# Substitutions in a nanobody directed at a Paenibacillus AraC/XylS-type domain

Target, an HTH araC/xylS-type domain-containing protein from Paenibacillus: MREIQSKYGLQDLICWMDVIIQKWMEQTRKEMGEKKSNKLVEQVKHYVEMNYAEEISFEAIAKGLFVHPKYLSQLFKRVTGENFVSYVNGYRIQRAMELLQSGHYMVYEVSEMTGFRNATYFSQVFKMLTGKSPSEVG

Starting nanobody (VHH): QVQLQESGGGLVQAGGSLRLSCAASGNISSPNYMGWYRQAPGKEREFVAAIFQGGITTYADSVKGRFTISRDNAKNTVYLQMNSLKPEDTAVYYCASSGLQYWGQGTQVTVSS

Computed backbone of the complex, before any changes:
Amino acid sequence: MREIQSKYGLQDLICWMDVIIQKWMEQTRKEMGEKKSNKLVEQVKHYVEMNYAEEISFEAIAKGLFVHPKYLSQLFKRVTGENFVSYVNGYRIQRAMELLQSGHYMVYEVSEMTGFRNATYFSQVFKMLTGKSPSEVG
Amino acid sequence: QVQLQESGGGLVQAGGSLRLSCAASGNISSPNYMGWYRQAPGKEREFVAAIFQGGITTYADSVKGRFTISRDNAKNTVYLQMNSLKPEDTAVYYCASSGLQYWGQGTQVTVSS
Repeated sequence: MREIQSKYGLQDLICWMDVIIQKWMEQTRKEMGEKKSNKLVEQVKHYVEMNYAEEISFEAIAKGLFVHPKYLSQLFKRVTGENFVSYVNGYRIQRAMELLQSGHYMVYEVSEMTGFRNATYFSQVFKMLTGKSPSEVG
Repeated sequence: QVQLQESGGGLVQAGGSLRLSCAASGNISSPNYMGWYRQAPGKEREFVAAIFQGGITTYADSVKGRFTISRDNAKNTVYLQMNSLKPEDTAVYYCASSGLQYWGQGTQVTVSS
């Protein structure tokens, strides 16, 4: 007689359900971790948008978010594909383009208004990202 | 880790069109900056076109009016539509992101006269 014994069948079912529950718990942890990580990155981006004209301390941002700077740096790069310095420079140059195209400001004013403290560096980054010097635009 | 893959290059007659694509791999939000650069044999790499997250675009004077850069943020992909191609446009085309920190391997564009 090849009847399935209830003892073995029940124990197999319990084992299988435990595997499924463990997989569900792991997936839930992953999803909640990804949501928290995305929120942290959006908070960093928002900080840059609100403060790009000033000196920005990544260490201070991490402290305010209650995370270690190294973790936040690695997280930001992983989620956005950009390191923090490159992200800030890109945002600043986008703003600089807008200001120069308005026709209302001199190049040195735009450099200062967008948070660049070195006019030579500003011009180099601007040309690398736009193909033109700031004076060619403004 | 970010990986960029260019595609869409090929051989085309002068006056023709090609559309280049640059796809960013991984679980990445849209980059702040995506740019196209090109390098002909024996020449330095030169800027072609760029698009910022805010939608601002910029073009080299040599391609303005003929090339159009665009992006699909949902696919993390940037496109370069190249119209009215000239033999002078022959080059390896590279895409770059993150303020030129990441580059693709390039795609060859050859425009025959």

The site spanned several helices and their adjoining loops. The binder's CDR1 and CDR3 lay mainly around target K77 to Y87, while CDR2 faced target I93, Q94, E98 and T130. Binder Y33, L100 and framework residues including Y37, F47 and D61 met target M128 to K132. Numbering is sequential along each chain and follows no antibody scheme.

All structures and binding changes described here are computed predictions, not experimental observations. Each step was made on the best design so far, called the reference, and compared with it.

## Step 1: I56E

Binder I56 in CDR2, which rested against target E98, became glutamate. Computed binding went down sharply. The model could not place the variant reliably, but a negative charge beside E98 would plausibly be repelled. The starting design remained the reference.

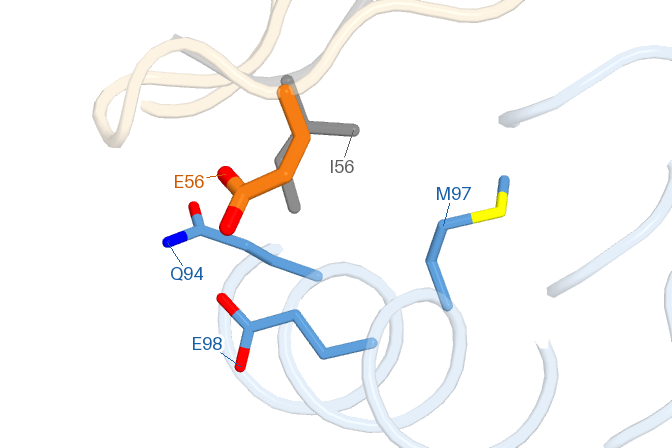
I56E near target Q94, M97 and E98, with the old side chain in gray, the new one in orange and target residues in blue. Throughout, dashed lines are the polar contacts of just the one model drawn; only those that persist from model to model count as bonds in the text.

## Step 2: S98P

Proline replaced binder S98 in CDR3, which touched target E82 and formed a backbone hydrogen bond to S86. The variant underperformed in silico and was set aside. P98 still touched E82, but the S86 bond disappeared, probably because proline has no backbone NH to donate. Binder Y102 gained contact with target G81 but lost its hydrogen bond to K77, and binder Y33 lost its bond to the target L129 backbone.

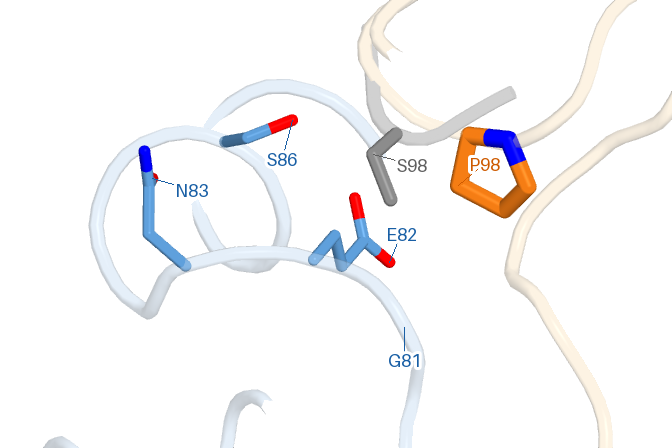
S98P with target G81, E82, N83 and S86.

## Step 3: Y33G and L100Y

Binder Y33 in CDR1 became glycine, and L100 in CDR3 became tyrosine. Y33 had lain against target L129 and hydrogen-bonded to its backbone, while L100 had touched target M128. The pair was predicted to be severely damaging and was dropped. No dependable complex emerged. Removing the ring at 33 or crowding position 100 could each have been responsible.

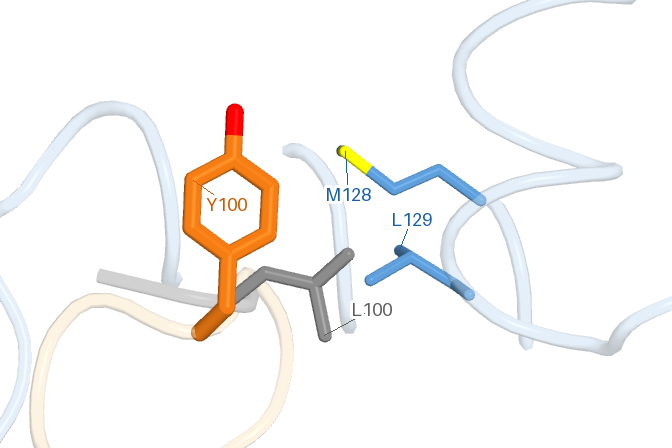
L100Y beside target M128 and L129.

## Step 4: T58N

Asparagine replaced binder T58 in CDR2, which contacted target T130 and hydrogen-bonded to its backbone. By the model, the variant was far less likely to bind, so threonine stayed. Its placement was too uncertain to show why. The short, polar amide may have fitted poorly against T130.

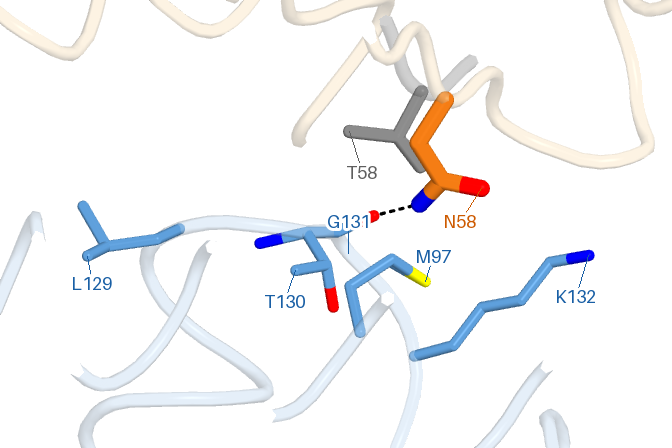
T58N with target M97, L129, T130, G131 and K132.

## Step 5: T57D

Binder T57 in CDR2, which had no consistent contact with the target, became aspartate. Computed binding went down, and the reference was unchanged. D57 also stayed clear of the target, yet binder N32 lost its hydrogen bond to the target Y87 backbone, binder Q101 its bond to target N83, and binder Y102 its packing with target K77. The effect appeared indirect, perhaps through a change in CDR2 shape.

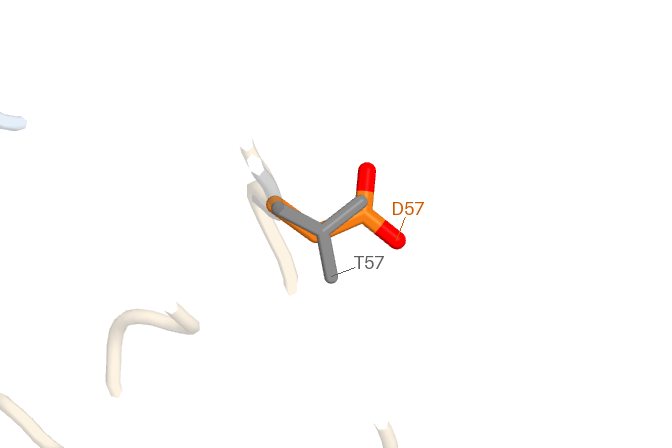
T57D, with no target residue near enough to be drawn.

## Step 6: F52A

Binder F52 in CDR2, whose ring sat against target I93, Q94 and T130, became alanine. The variant underperformed badly in silico and was discarded. The model found no convincing arrangement for the complex. A methyl group probably left empty much of the space that the ring had filled.

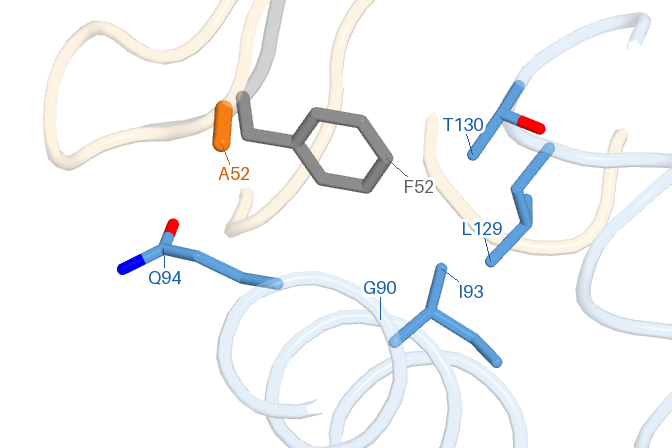
F52A among target G90, I93, Q94, L129 and T130.

## Step 7: S98R

Arginine took the place of binder S98, the neighbour of target E82 and S86. The substitution was predicted to be damaging and was not kept. Although arginine could in principle pair with E82, no reliable structure supported that. Taken with S98P, the result suggested a need for both a small side chain and a free backbone NH.

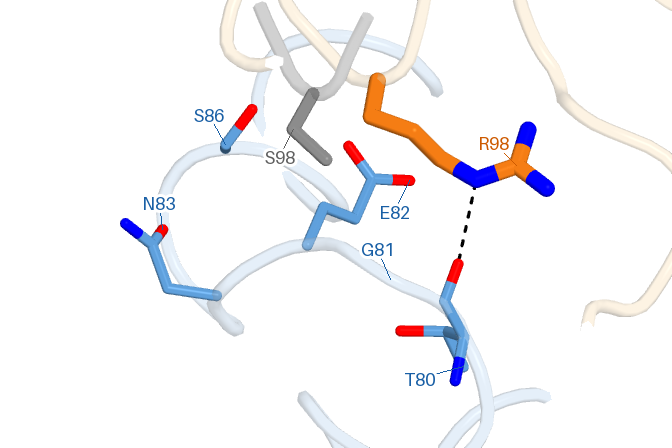
S98R with target T80, G81, E82, N83 and S86.

## Step 8: Y102L

Binder Y102 in CDR3, which leaned on target K77 and hydrogen-bonded to it, became leucine. Computed binding was essentially unchanged, and the reference kept tyrosine. L102 only grazed target G81. New hydrogen bonds linked binder S29 to target E42 and the binder Q53 backbone to target Q94, while backbone bonds from binder S29 to target V79 and from binder N32 to target E82 vanished. Gains and losses may have balanced.

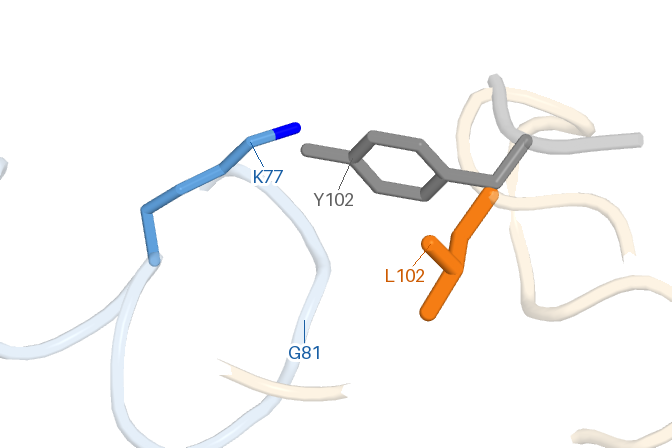
Y102L beside target K77 and G81.

## Step 9: T57Y

Tyrosine replaced binder T57, which had no lasting partner on the target. The model rated this variant less likely to bind, and it was set aside. With no trustworthy placement, contacts offered no explanation. Since aspartate had also underperformed, the β-branched threonine may have been supporting the local backbone.

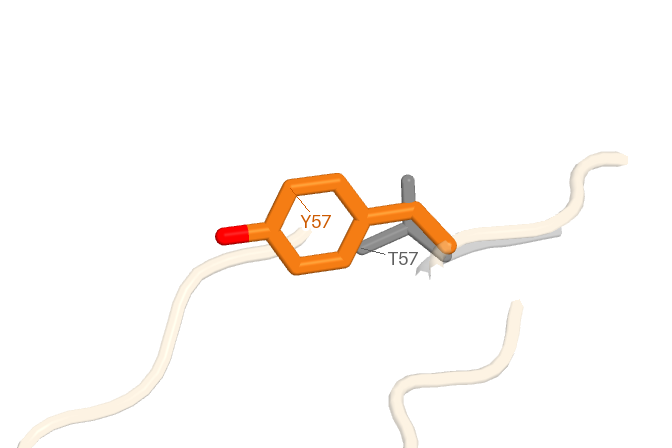
T57Y, with no target residue within drawing range.

## Step 10: I56R

Binder I56, next to target E98, became arginine. Computed binding fell steeply, so isoleucine stayed. The model did not settle on a binding mode. Both charges had now fared poorly here, which pointed to the loss of a compact hydrophobic side chain more than to repulsion from E98.

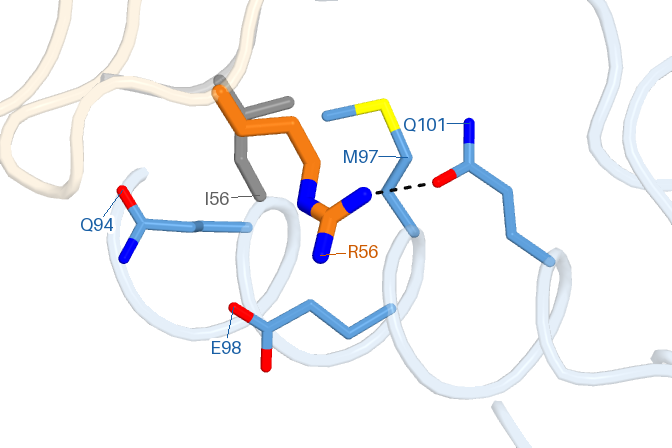
I56R with target Q94, M97, E98 and Q101.

## Step 11: Q101L

Leucine replaced binder Q101 in CDR3, which hydrogen-bonded to target N83. The substitution was predicted to be highly damaging and was dropped. The complex could not be modelled with confidence. Leucine's side chain cannot hydrogen-bond, so it probably left N83 facing a nonpolar group.

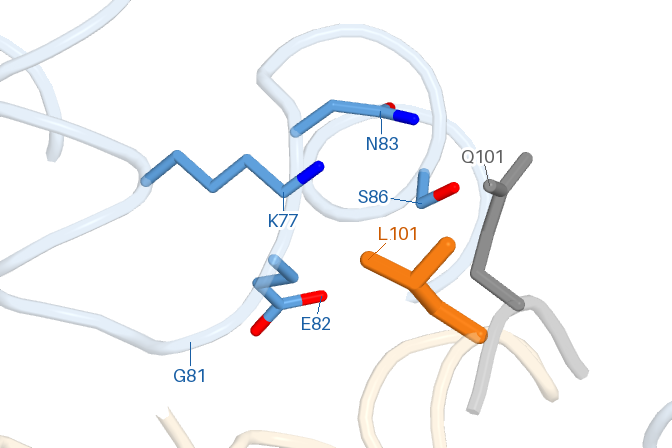
Binder Q101L with target K77, G81, E82, N83 and S86.

## Step 12: I28F and S29A

In CDR1, binder I28 became phenylalanine and S29 became alanine. I28 had touched target G81, while S29 had hydrogen-bonded to target K45 and, backbone to backbone, to V79. The pair was predicted to be tolerated but offered no gain, and the reference stood. F28 only brushed target V79 and T80, and A29 scarcely reached V79. This edge of the interface therefore seemed to contribute little.

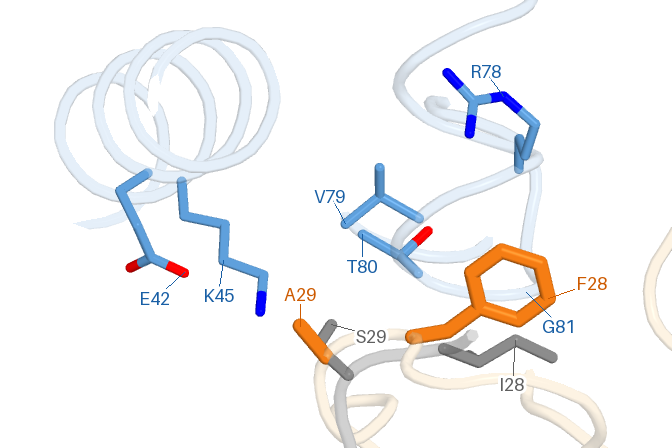
I28F and S29A with target E42, K45, R78, V79, T80 and G81.

## Step 13: G54S

Binder G54 in CDR2, whose backbone hydrogen-bonded to target Q94, became serine. The variant outperformed the starting design in silico and became the reference.

S54 kept the backbone bond and added a side-chain hydrogen bond and packing with Q94. The binder Q53 backbone also bonded to Q94, binder F47 reached target L129, and binder Y102 reached target G81. Binder S29 lost its backbone bond to target V79. A small hydroxyl side chain probably suited this position because it could engage the Q94 amide without displacing the loop.

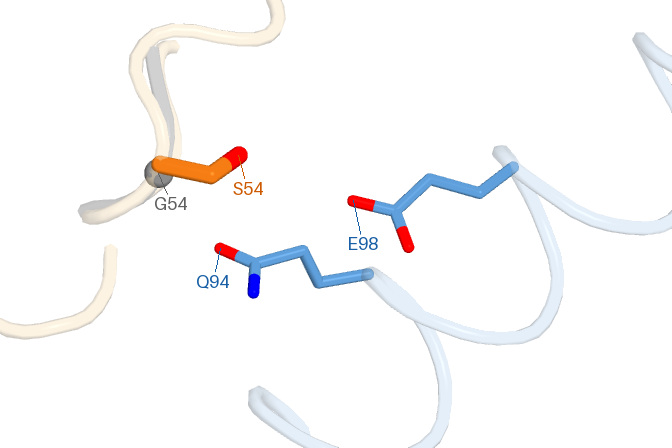
G54S beside target Q94 and E98.

## Step 14: Q53Y

With S54 in place, tyrosine replaced binder Q53, whose only contact was its backbone hydrogen bond to target Q94. Computed binding went up, and the reference now carried both substitutions.

Y53 retained that bond, lay against target E82, Y87, G90, Y91 and Q94, and hydrogen-bonded to E82. Its ring likely filled the space over G90, which has no side chain, with the hydroxyl providing a polar anchor. Binder S30 gained a hydrogen bond to target K45, binder N32 gained one to the target T80 backbone, and binder F52 reached target M97. Packing was lost between binder N32 and target Y87, and between binder S54 and target Q94.

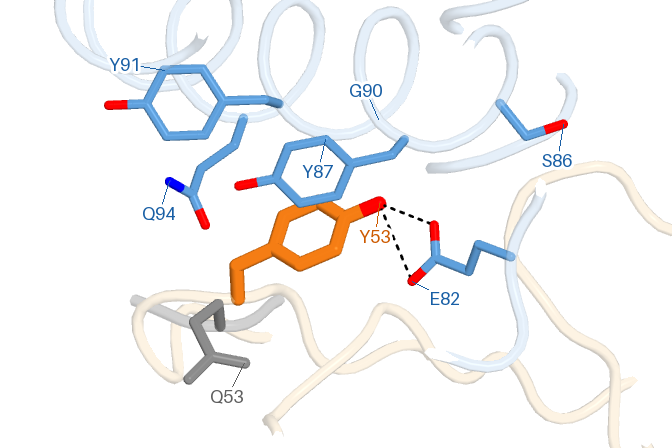
Q53Y among target E82, S86, Y87, G90, Y91 and Q94.

## Step 15: F52M

Binder F52, by now in contact with target I93, Q94, M97, L129 and T130, became methionine. The variant was much less likely to bind, by the model, and was discarded. Its position on the target was unresolved. Hydrophobicity alone seemed insufficient, perhaps because a flexible chain could not match a rigid, flat ring.

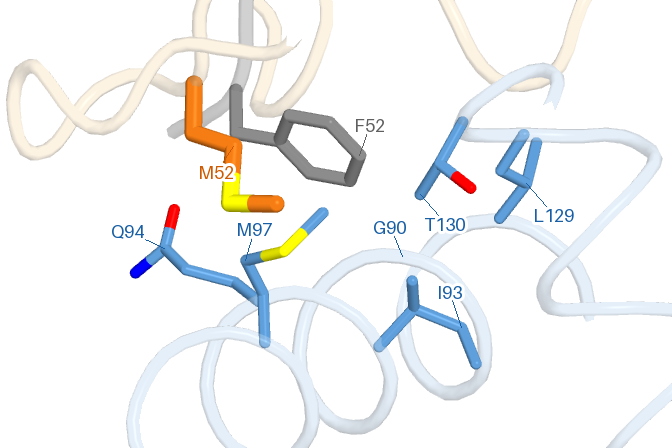
F52M with target G90, I93, Q94, M97, L129 and T130.

## Step 16: T58Q

Glutamine replaced binder T58, which in this reference touched target T130 without the earlier hydrogen bond. Computed binding held about level, and the substitution was not carried forward. Q58 contacted target M97 as well as T130, and binder N32 came to rest on target T80. Unlike asparagine, glutamine may have been long enough to pack through its methylene groups, though the two were tried on different references.

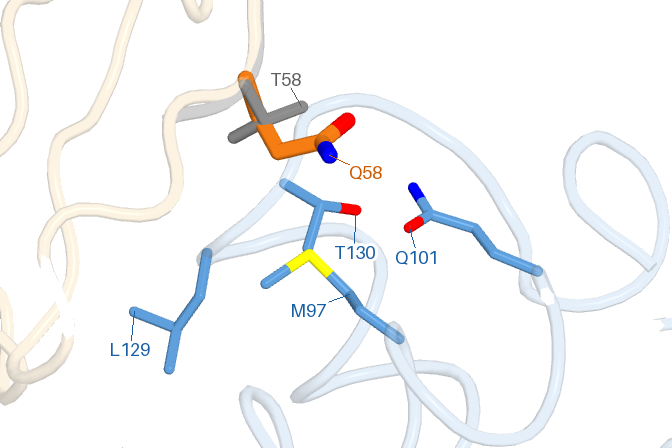
T58Q with target M97, Q101, L129 and T130.

## Step 17: F52L

Leucine replaced binder F52 in the patch formed by target I93, Q94, M97, L129 and T130. The substitution was predicted to be strongly damaging, and phenylalanine stayed. No credible binding geometry was found. Alanine, methionine and leucine had all fallen far short, suggesting that the patch needed the size and shape of an aromatic ring.

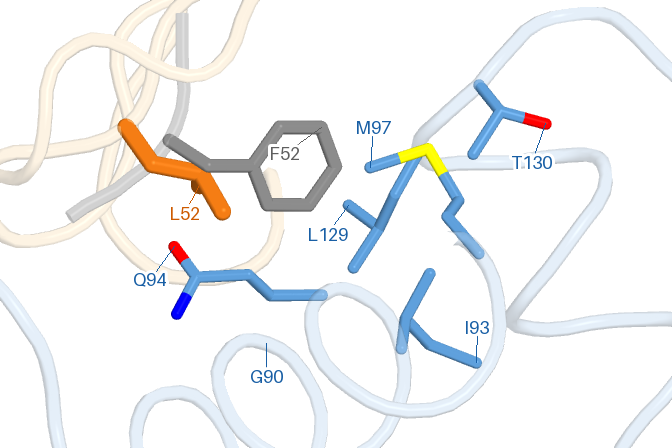
F52L laid onto the reference's pose, with target G90, I93, Q94, M97, L129 and T130.

## Step 18: T58P and Q101D

Binder T58, against target T130, became proline, and binder Q101, hydrogen-bonded to target N83, became aspartate. Together they were predicted to be advantageous, and the variant became the reference.

P58 maintained contact with T130. D101 hydrogen-bonded to both N83 and S86 of the target, and binder S98 gained packing against S86. The carboxylate plausibly suited these polar donors, while proline offered T130 a compact nonpolar surface. Neither substitution was tried alone, so the gain could not be assigned to either.

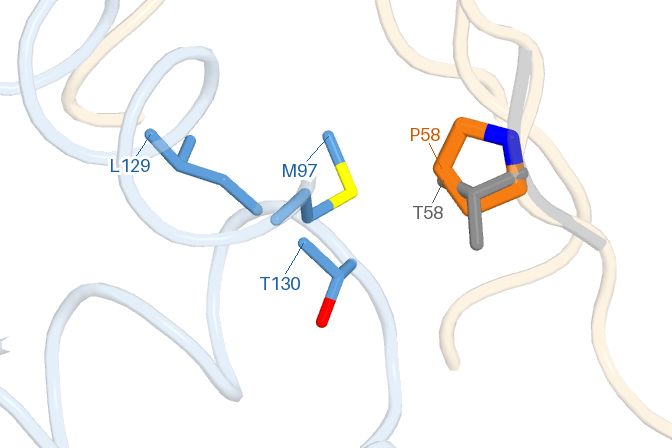
T58P with target M97, L129 and T130.

## The resulting design

The best design overall carried Q53Y, G54S, T58P and Q101D: QVQLQESGGGLVQAGGSLRLSCAASGNISSPNYMGWYRQAPGKEREFVAAIFYSGITPYADSVKGRFTISRDNAKNTVYLQMNSLKPEDTAVYYCASSGLDYWGQGTQVTVSS

It far outperformed the starting nanobody in silico, and its interface was predicted with confidence.

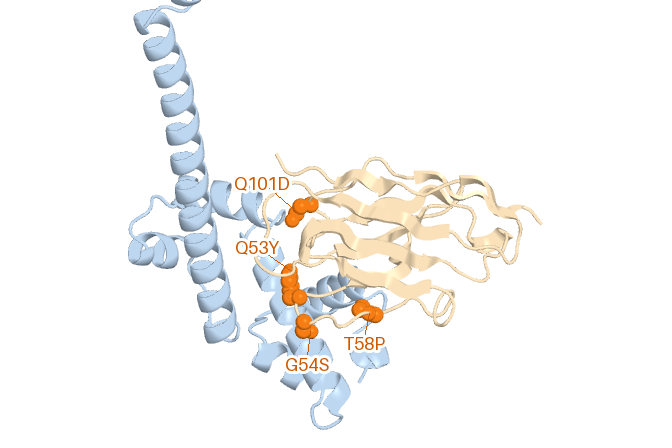
The whole final complex, with the target in pale blue, the binder in pale orange and side chains that differ from the start as orange spheres.

## What this target wants from a binder

The predictions favored a CDR2 fitted closely to the target helix around Q94. That meant phenylalanine at binder position 52, tyrosine at 53 to cover target G90 and reach E82, serine at 54 to bond with Q94, and hydrophobic isoleucine at 56. In CDR3 they favored a small serine at 98 and a hydrogen-bond acceptor at 101, facing target N83 and S86.

Binder Y33, Y37, F47, D61 and L100 met target M128 to K132 in both the starting and final designs, although none was tested alone. Binder positions 28, 29 and 102 tolerated the substitutions tried, and 58 accepted glutamine or, alongside D101, proline.

The predictions argued against a nonaromatic residue at 52, either charge at 56, aspartate or tyrosine at 57, asparagine at 58, proline or arginine at 98, leucine at 101, and the combination of Y33G with L100Y.